# Shaping a nanobody against an MtrR family regulator

An arginine projects from a helix of the target, with hydrophobic side chains and acidic residues for neighbours. It marks the site approached here by a nanobody (VHH) on an HTH-type transcriptional regulator of the MtrR family, from Desulfobacteraceae. Every structure and outcome below reflects how a computational model sees the interface, and none was measured in a laboratory.

Target sequence: MSKKNDILRSAITLFADRGFQDASMTEVARMGGVSGATVFYHFKSKETLFLTALETVKDGIIEEFDAYLDQHEFASGIDLVEGIISFYLYLAGSMEEWFLLLHSHYPYKLALVNKECRSHLEKIYNSLVDIFERAVALGRKDGSILADDTRKTALVIFSMVDGVVRFKIYNLYDTGALYMDLINSCRKILKYKT

Starting nanobody: QVQLVESGGGPVEAGGSLRLSCAASGRSLKLYAFAWFRQAPGKEREFLSVLFGATGLTSIADSVKGRFTMSRDPAKITVYLQMNGLKPEDTAVYYCAADRRFNDDDTGDERAYDDWGQGTQVTVSS

Backbone model:
């Protein structure tokens, strides 16, 4: 494993646990078993390290979805969307640090004044929404999904699912009890022609 | 980005058969639709068939229905076009394409596909 990857893994854990403000590059170095100089060599700032950690999480999520899709077949596009919803919820539970990082306050605050951060966030969320959008598009093409607008439908579905993820990672509600209601609501949206 | 490489073209006698292959590589291939098109000299590209990666469902153009069949190797997303009862009018360059965009274009519309192979020549002699 590269030193850069070790630093990123430590950074993800630290940022998820403490947030951006309370995490230090010195502590990231200690957790990663490298010098502070090594961290600075790879990442010129805590901001750059944080944004790279976010992109690493995005890549990890995409890799997990690739593996999931390789291992499963679906009868139709609507069943594919349901599978994607189920897997996203599962992944949020099994990789909580990733979703704590994605839902952290700092990158959204920074994006208000930093165009590079804004671009990173848009790229990350576009990559995640793309998974849902491609599944909706396939379902429209095979006739199992009747929704009029692929992109808007995918964004609504993603927003609902990601809202449930927020409840799950912060233990606000019994999200297991919500699963079937979420799936049924999403299927109604997918079958509804506006 | 999906890379697509066609093979299996060549000369064939009328009434004969060929199987074209398209090897796909890239990430999230199960989320793509794959299509076969052809282009005869002096004509526009013609849609032949589509296969949906996640489901394996296929659709075939009426002009070749009953003669052409699309299929795949699900383990590595190699798609095939089996062509039977070939006619001289089937002479064309055959292209494999992948739909990577999330637009509402019809699957028979070449604008729905951004990733294209270089094509393989099929020549049917009478």
């Amino acid at each position: 494993m590269s030193k850069k990857n070790d630093i990123l893994r430590s950074a993800i854990t630290l940022f998820a646990d403490r947030g951006f403000q309370d995490a230090s590059m010195t502590e990231v170095a200690r957790m990663g078993g490298v010098s502070g100089a090594t961290v600075f060599y790879h990442f010129k700032s805590k901001e750059t390290l944080f944004l790279t950690a976010l992109e690493t999480v995005k890549d990890g999520i995409i890799e997990e979805f690739d593996a999931y899709l390789d291992q499963h077949e679906f009868a139709s596009g609507i069943d594919l969307v349901e599978g994607i919803i189920s897997f996203y919820l599962y992944l949020a539970g099994s990789m909580e640090e990733w979703f704590l990082l994605l839902h952290s306050h700092y990158p959204y605050k920074l994006a208000l004044v930093n165009k590079e951060c804004r671009s990173h966030l848009e790229k990350i969320y576009n990559s995640l929404v793309d998974i849902f959008e491609r599944a909706v598009a396939l379902g429209r093409k095979d006739g199992s999904i009747l929704a009029d607008d692929t992109r808007k439908t995918a964004l609504v579905i993603f927003s609902m699912v990601d809202g449930v993820v927020r409840f799950k990672i912060y233990n606000l509600y019994d999200t297991g009890a919500l699963y079937m209601d979420l799936i049924n609501s999403c299927r109604k949206i997918l079958k509804y022609k506006t | 980005q999906v890379q697509l490489v066609e093979s299996g073209g060549g000369p064939v006698e009328a009434g004969g058969s060929l199987r074209l292959s398209c090897a796909a590589s890239g990430r999230s291939l199960k989320l793509y639709a794959f299509a076969w098109f052809r282009q005869a000299p002096g004509k526009e590209r013609e849609f032949l068939s589509v296969l949906f990666g996640a489901t394996g469902l296929t659709s075939i153009a009426d002009s070749v229905k009953g003669r052409f069949t699309m299929s795949r190797d699900p383990a590595k997303i190699t798609v095939y076009l089996q062509m039977n009862g070939l006619k001289p009018e089937d002479t064309a360059v055959y292209y494999c394409a992948a739909d990577r965009r999330f637009n509402d274009d019809d699957t028979g519309d070449e604008r729905a596909y951004d990733d294209w192979g270089q094509g393989t020549q099929v020549t049917v002699s009478s």

Residues are numbered sequentially along each chain, not by an antibody scheme. The arginine is target R134, and binder L31, Y32, R100 and F102 initially surround it. Each design is built from the template, meaning the best design so far, and compared with it.

## Design 1

Y32->I + F52->L + D104->N + D105->R underperforms in silico. In the template, binder Y32 rests on target R134, F52 covers target L138 and K141, D104 pairs with target R140, and D105 grazes target K141. The variant cannot be placed reliably. Losing two rings and two negative charges beside basic residues plausibly hurts, but no single substitution can be blamed.

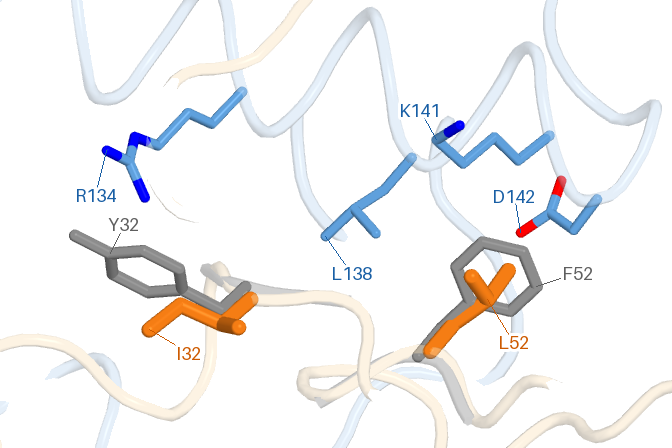
F52->L and Y32->I near target R134, L138 and K141, with old side chains gray, new ones orange and target residues blue. The close-ups each come from a single predicted structure, whose polar contacts are dashed; the description keeps to bonds found in a majority of the models.

## Design 2

D99->E + F102->E is predicted to weaken binding greatly. Binder D99 forms a salt bridge with target K141 in the template, while F102 lies against target E133 and R134. No dependable pose emerges for the variant. One possible cause is that glutamate at 102 replaces a broad packing surface with a charge that target E133 would repel.

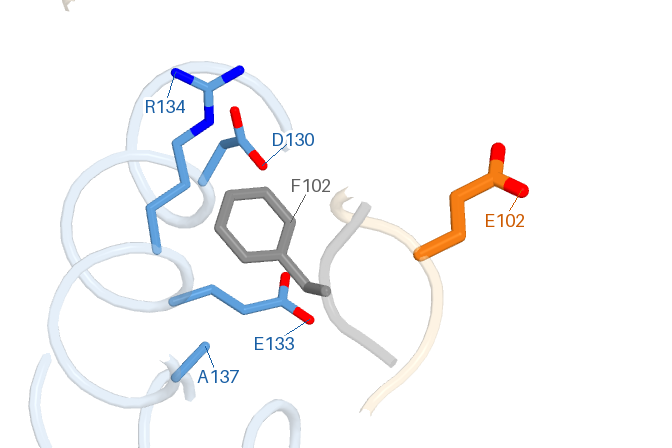
F102->E beside target D130, E133, R134 and A137.

## Design 3

With L31->H + D104->E, the modelled interface deteriorates sharply. Binder L31 normally nestles among target L69, I131 and R134, a setting that probably suits leucine better than a polar ring. Glutamate at 104 keeps the charge that pairs with target R140 but lengthens its reach. The new contacts are uncertain, and either substitution could contribute.

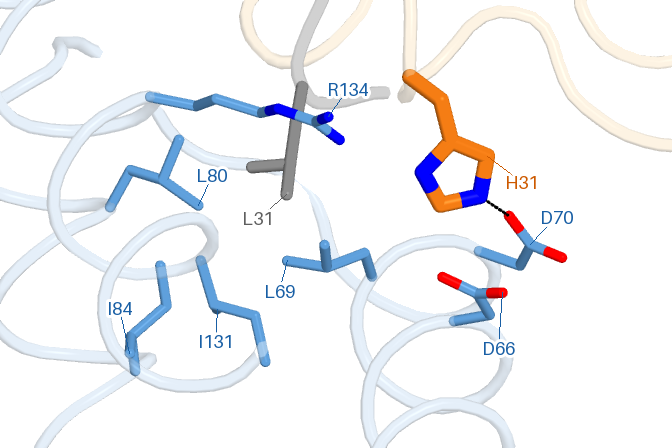
L31->H among target L69, L80, I131 and R134.

## Design 4

A33->Y is predicted to be highly damaging. This CDR1 alanine has no lasting contact with the target, and the variant finds no convincing placement, so contacts do not explain the result. A bulky ring may crowd the binder's own loops.

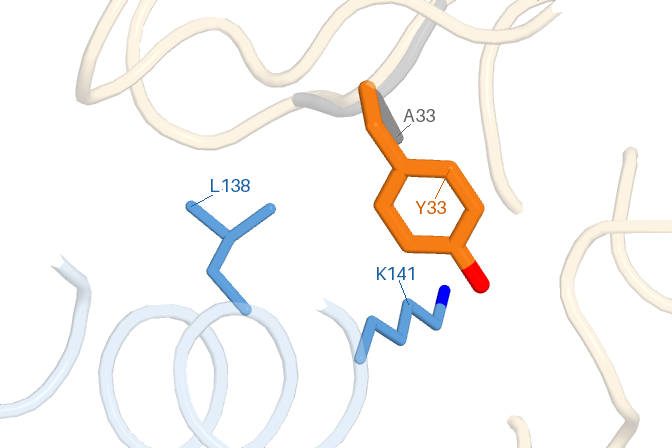
A33->Y laid onto the template's pose, near target L138 and K141.

## Design 5

R27->W + S28->K + Y32->R + F102->P is predicted to be tolerated, with no clear gain, and is not carried forward. Binder position 27 gives up salt bridges to target E63 and D66 for a slight touch on K123. Position 28 trades hydrogen bonds to target D66 for a salt bridge with D130. Binder R32 brings a like charge close to target R134, while P102 still meets target E133 and R134. Gains and losses may cancel.

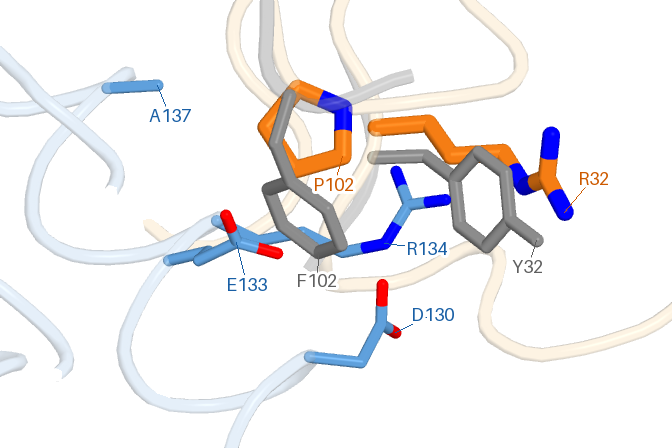
F102->P and Y32->R around target E133 and R134.

## Design 6

G53->Q outperforms the template by a wide margin in silico and replaces it. Neither glycine nor glutamine at this CDR2 position holds a steady target contact, although binder N103 gains a backbone hydrogen bond to target K141. Glutamine restricts the backbone more than glycine does, so the benefit may come indirectly, through loop shape.

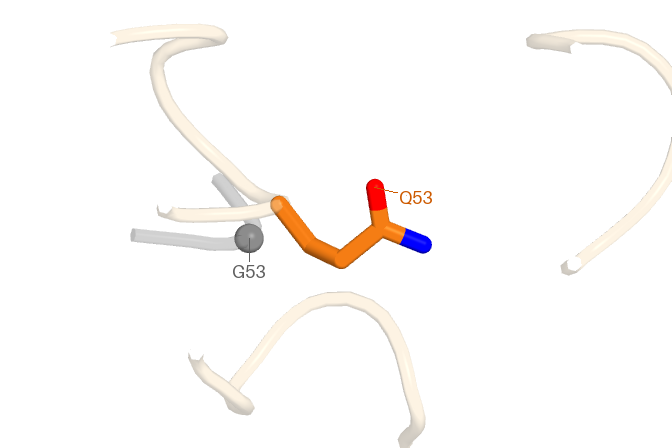
G53->Q, with no target residue near enough to be drawn.

## Design 7

S28->A + F52->Y + A54->D + F102->Y is expected to hurt badly. In the template, binder S28 hydrogen bonds to target D66 and R134, and both phenylalanines lean on target L138 and K141. Binder A54 touches target L80 and shares a backbone hydrogen bond with target F74. A charge beside L80 could be costly, but with four substitutions and no trustworthy pose, that remains a guess.

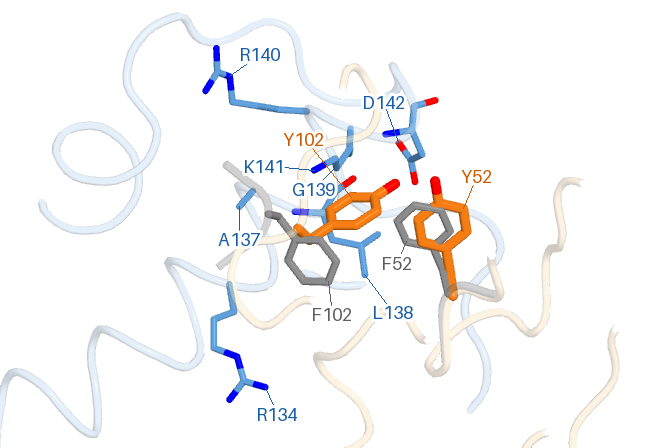
F102->Y and F52->Y laid onto the template's pose, near target R134, A137, L138 and K141.

## Design 8

L57->F is predicted to weaken binding. The binder's leucine only brushes target A75 and D142, whereas phenylalanine settles against K141 and D142, and binder D105 gains a salt bridge to target R140. However, hydrogen bonds from binder K30 to target L69 and from binder A54 to target F74 disappear, as does the bridge from binder D99 to target K141. In this template, better local packing seems to cost more elsewhere.

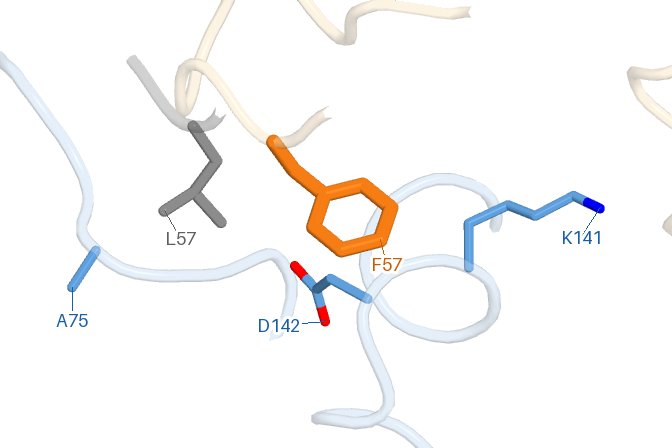
L57->F beside target A75, K141 and D142.

## Design 9

R27->N + L31->V + T55->N + G56->L underperforms severely in silico. Binder R27 and G56 hardly reach the target, but L31 contacts target L69, L80, I131 and R134, and T55 lies along the target's F74 to S76 loop. The variant's placement is unresolved. A shorter side chain at 31 and a more polar one at 55 might loosen both patches.

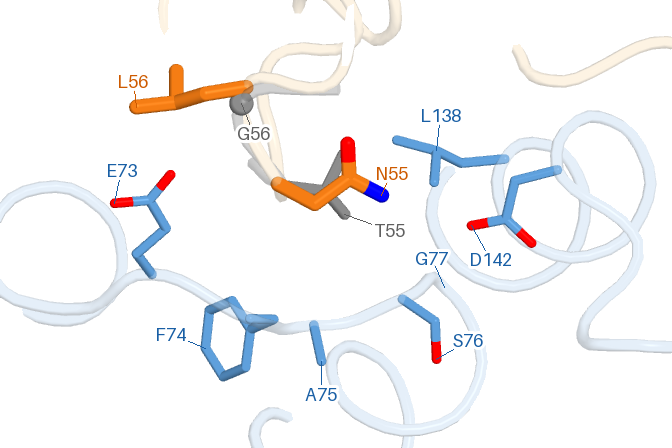
T55->N and G56->L laid onto the template's pose, along target E73 to G77.

## Design 10

With S28->G + F52->Y + L57->F + N103->V, the modelled interface improves greatly, and this design becomes the template. Binder Y52 keeps the packing on target L138 and K141, and F57 adds a ring against target K141 and D142. Binder G28 gives up hydrogen bonds to target D66 and R134, and V103 loses the one to target K141.

Elsewhere, binder K30 gains a salt bridge with target E73, and T55 reaches target L138. Polar links from binder A54 to target F74, and from binder D99 and D105 to target K141, are lost. L57->F hurts alone in design 8, so its effect may depend on its companions or be outweighed by them. The credit belongs to the set.

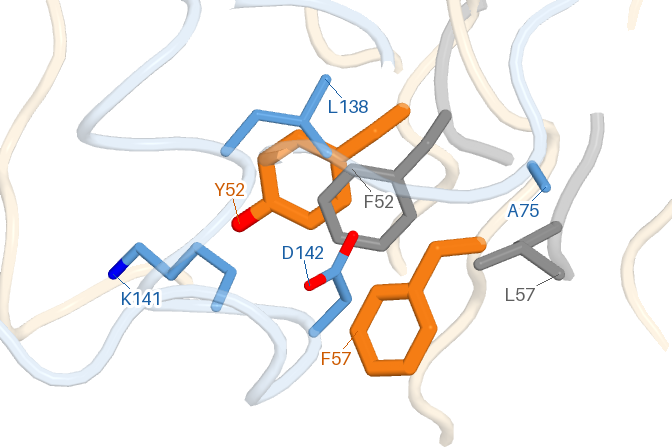
F52->Y and L57->F near target L138, K141 and D142.

## Design 11

A54->H is expected to hurt. Where alanine makes only light contact, histidine presses on target L80 and L138 and hydrogen bonds to D142. Binder L31 also gains contact with both leucines. Yet binder T55 leaves target F74 and A75, and binder K30 loses its hydrogen bond to target L69. The larger side chain may wedge CDR2 away from the target loop.

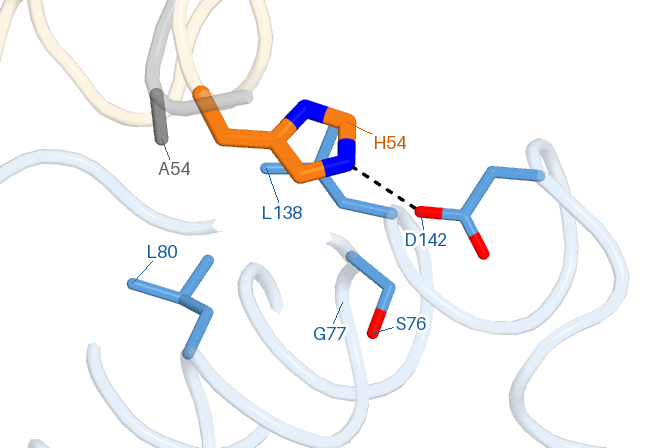
A54->H among target S76, L80, L138 and D142.

## Design 12

D99->L + T107->V is predicted to be advantageous, and both substitutions join the template. Binder D99 has already lost its salt bridge, and leucine there makes no steady target contact either. Binder V107 touches target K141 less than threonine does. The gains appear elsewhere, with binder P74 against target E73 and binder V103 against target T150. The pair may help CDR3 settle differently, though their own contacts do not explain the improvement.

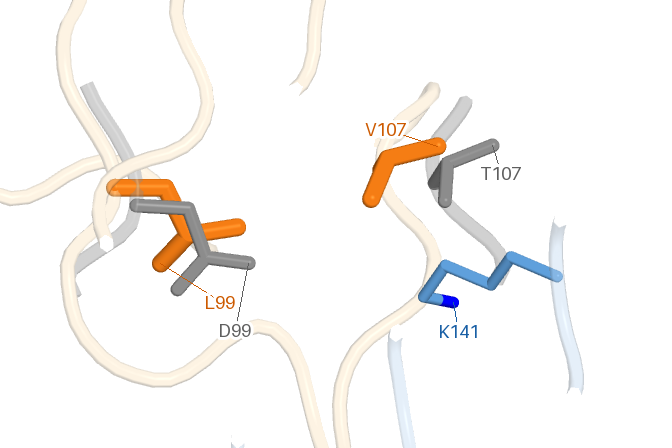
T107->V and D99->L with target K141.

## Design 13

L31->Q + D105->N is predicted to weaken binding substantially. Binder Q31 hydrogen bonds to target D66 and R134 and still meets L69, but no longer packs against I131. Position 105 loses only a faint touch on target K141. Binder A54 also parts from target L80, and T55 from target F74 and A75. The new hydrogen bonds apparently fail to repay the lost packing.

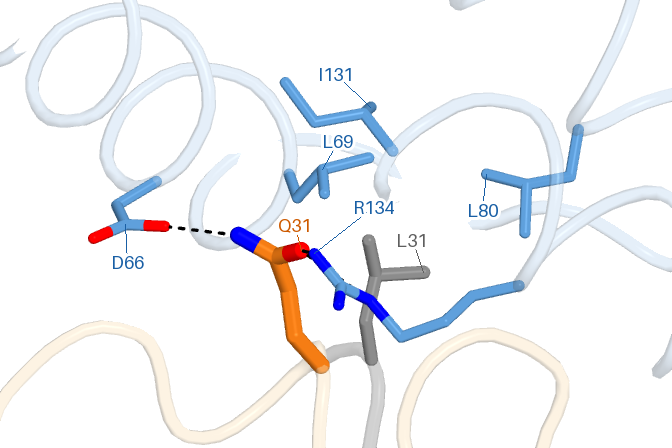
L31->Q among target D66, L69, I131 and R134.

## Design 14

Y32->W performs about the same in silico, so the template keeps tyrosine. Either ring merely skims target R134, which may be why the extra bulk matters little. Binder R101 comes near the like charge of target R151 without an evident net penalty.

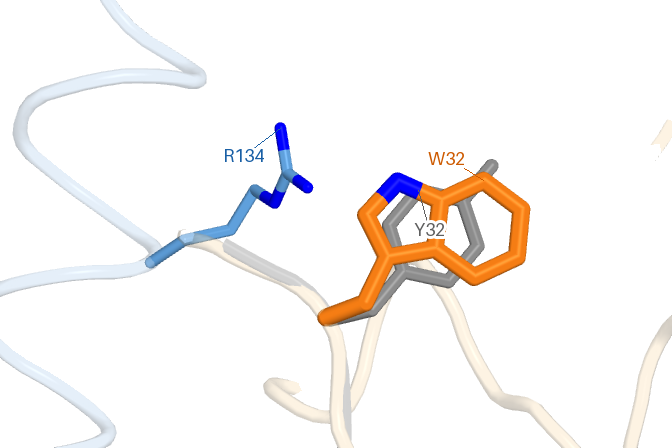
Y32->W beside target R134.

## Design 15

T55->S + R100->H is predicted to be very damaging. In the template, binder T55 fits against target F74, A75, S76 and L138. Binder R100 forms a salt bridge with target D130 and, despite their shared charge, lies against target R134 with a backbone hydrogen bond. The variant yields no reliable structure. Serine lacks threonine's methyl group, and histidine is shorter than arginine and mostly neutral, so either could be responsible.

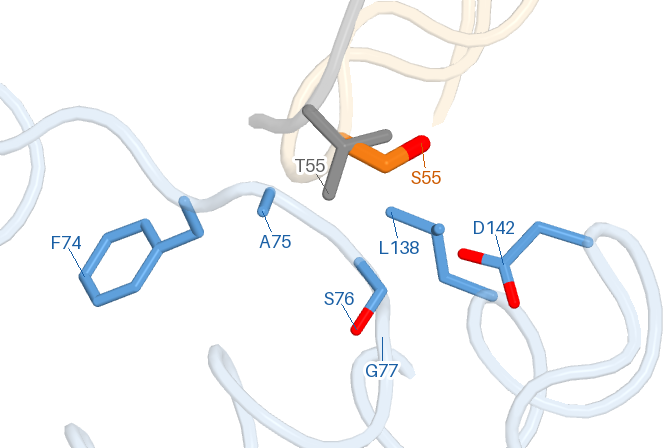
T55->S laid onto the template's pose, near target F74, A75, S76 and L138.

## Design 16

After L31->E, the modelled interface deteriorates drastically, and no credible pose remains. The binder's leucine sits against target L69, I131 and R134. Glutamate might seem a natural partner for that arginine, but the cost of burying a charge beside two hydrophobic residues probably dominates.

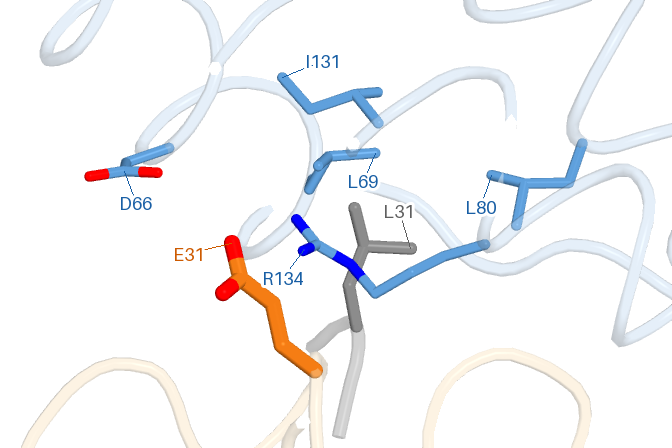
L31->E among target D66, L69, I131 and R134.

## The resulting nanobody

Design 12 is the best overall. It carries S28->G + F52->Y + G53->Q + L57->F + D99->L + N103->V + T107->V, far outperforms the start in silico, and has a confidently predicted interface.

Final sequence: QVQLVESGGGPVEAGGSLRLSCAASGRGLKLYAFAWFRQAPGKEREFLSVLYQATGFTSIADSVKGRFTMSRDPAKITVYLQMNGLKPEDTAVYYCAALRRFVDDDVGDERAYDDWGQGTQVTVSS

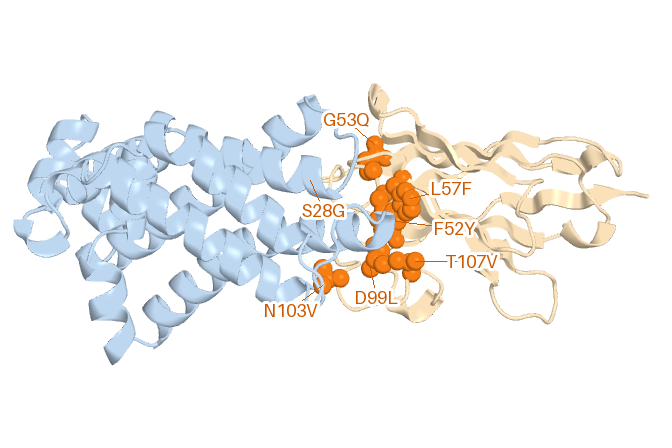
The whole final complex, with the target pale blue, the binder pale orange and side chains that differ from the start as orange spheres.

## What this target wants from a binder

In CDR1, the predictions favor leucine at binder position 31, against target L69, I131 and R134. Every design that replaces it fares much worse, although only glutamate is tested alone. Beside it, binder K30 pairs with target E73 and hydrogen bonds to the backbone of target L69 and H72. The binder's framework R72 also pairs with E73.

In CDR2, the favored arrangement has aromatic rings at 52 and 57 over target L138, K141 and D142, a small residue at 54, and threonine at 55 along the target's F74 to S76 loop. Glutamine is preferred to glycine at 53, despite making no steady contact.

In CDR3, the best model uses arginines at 100 and 101 to meet the acidic patch of target D130 and E133. Hydrophobic F102 and V103 cover the target helix around R134 and A137.

The predictions argue against polar or charged residues at binder position 31 and against bulk at 33 or 54. They also disfavor substitutions that add local contacts while pulling binder K30 or T55 away from their partners.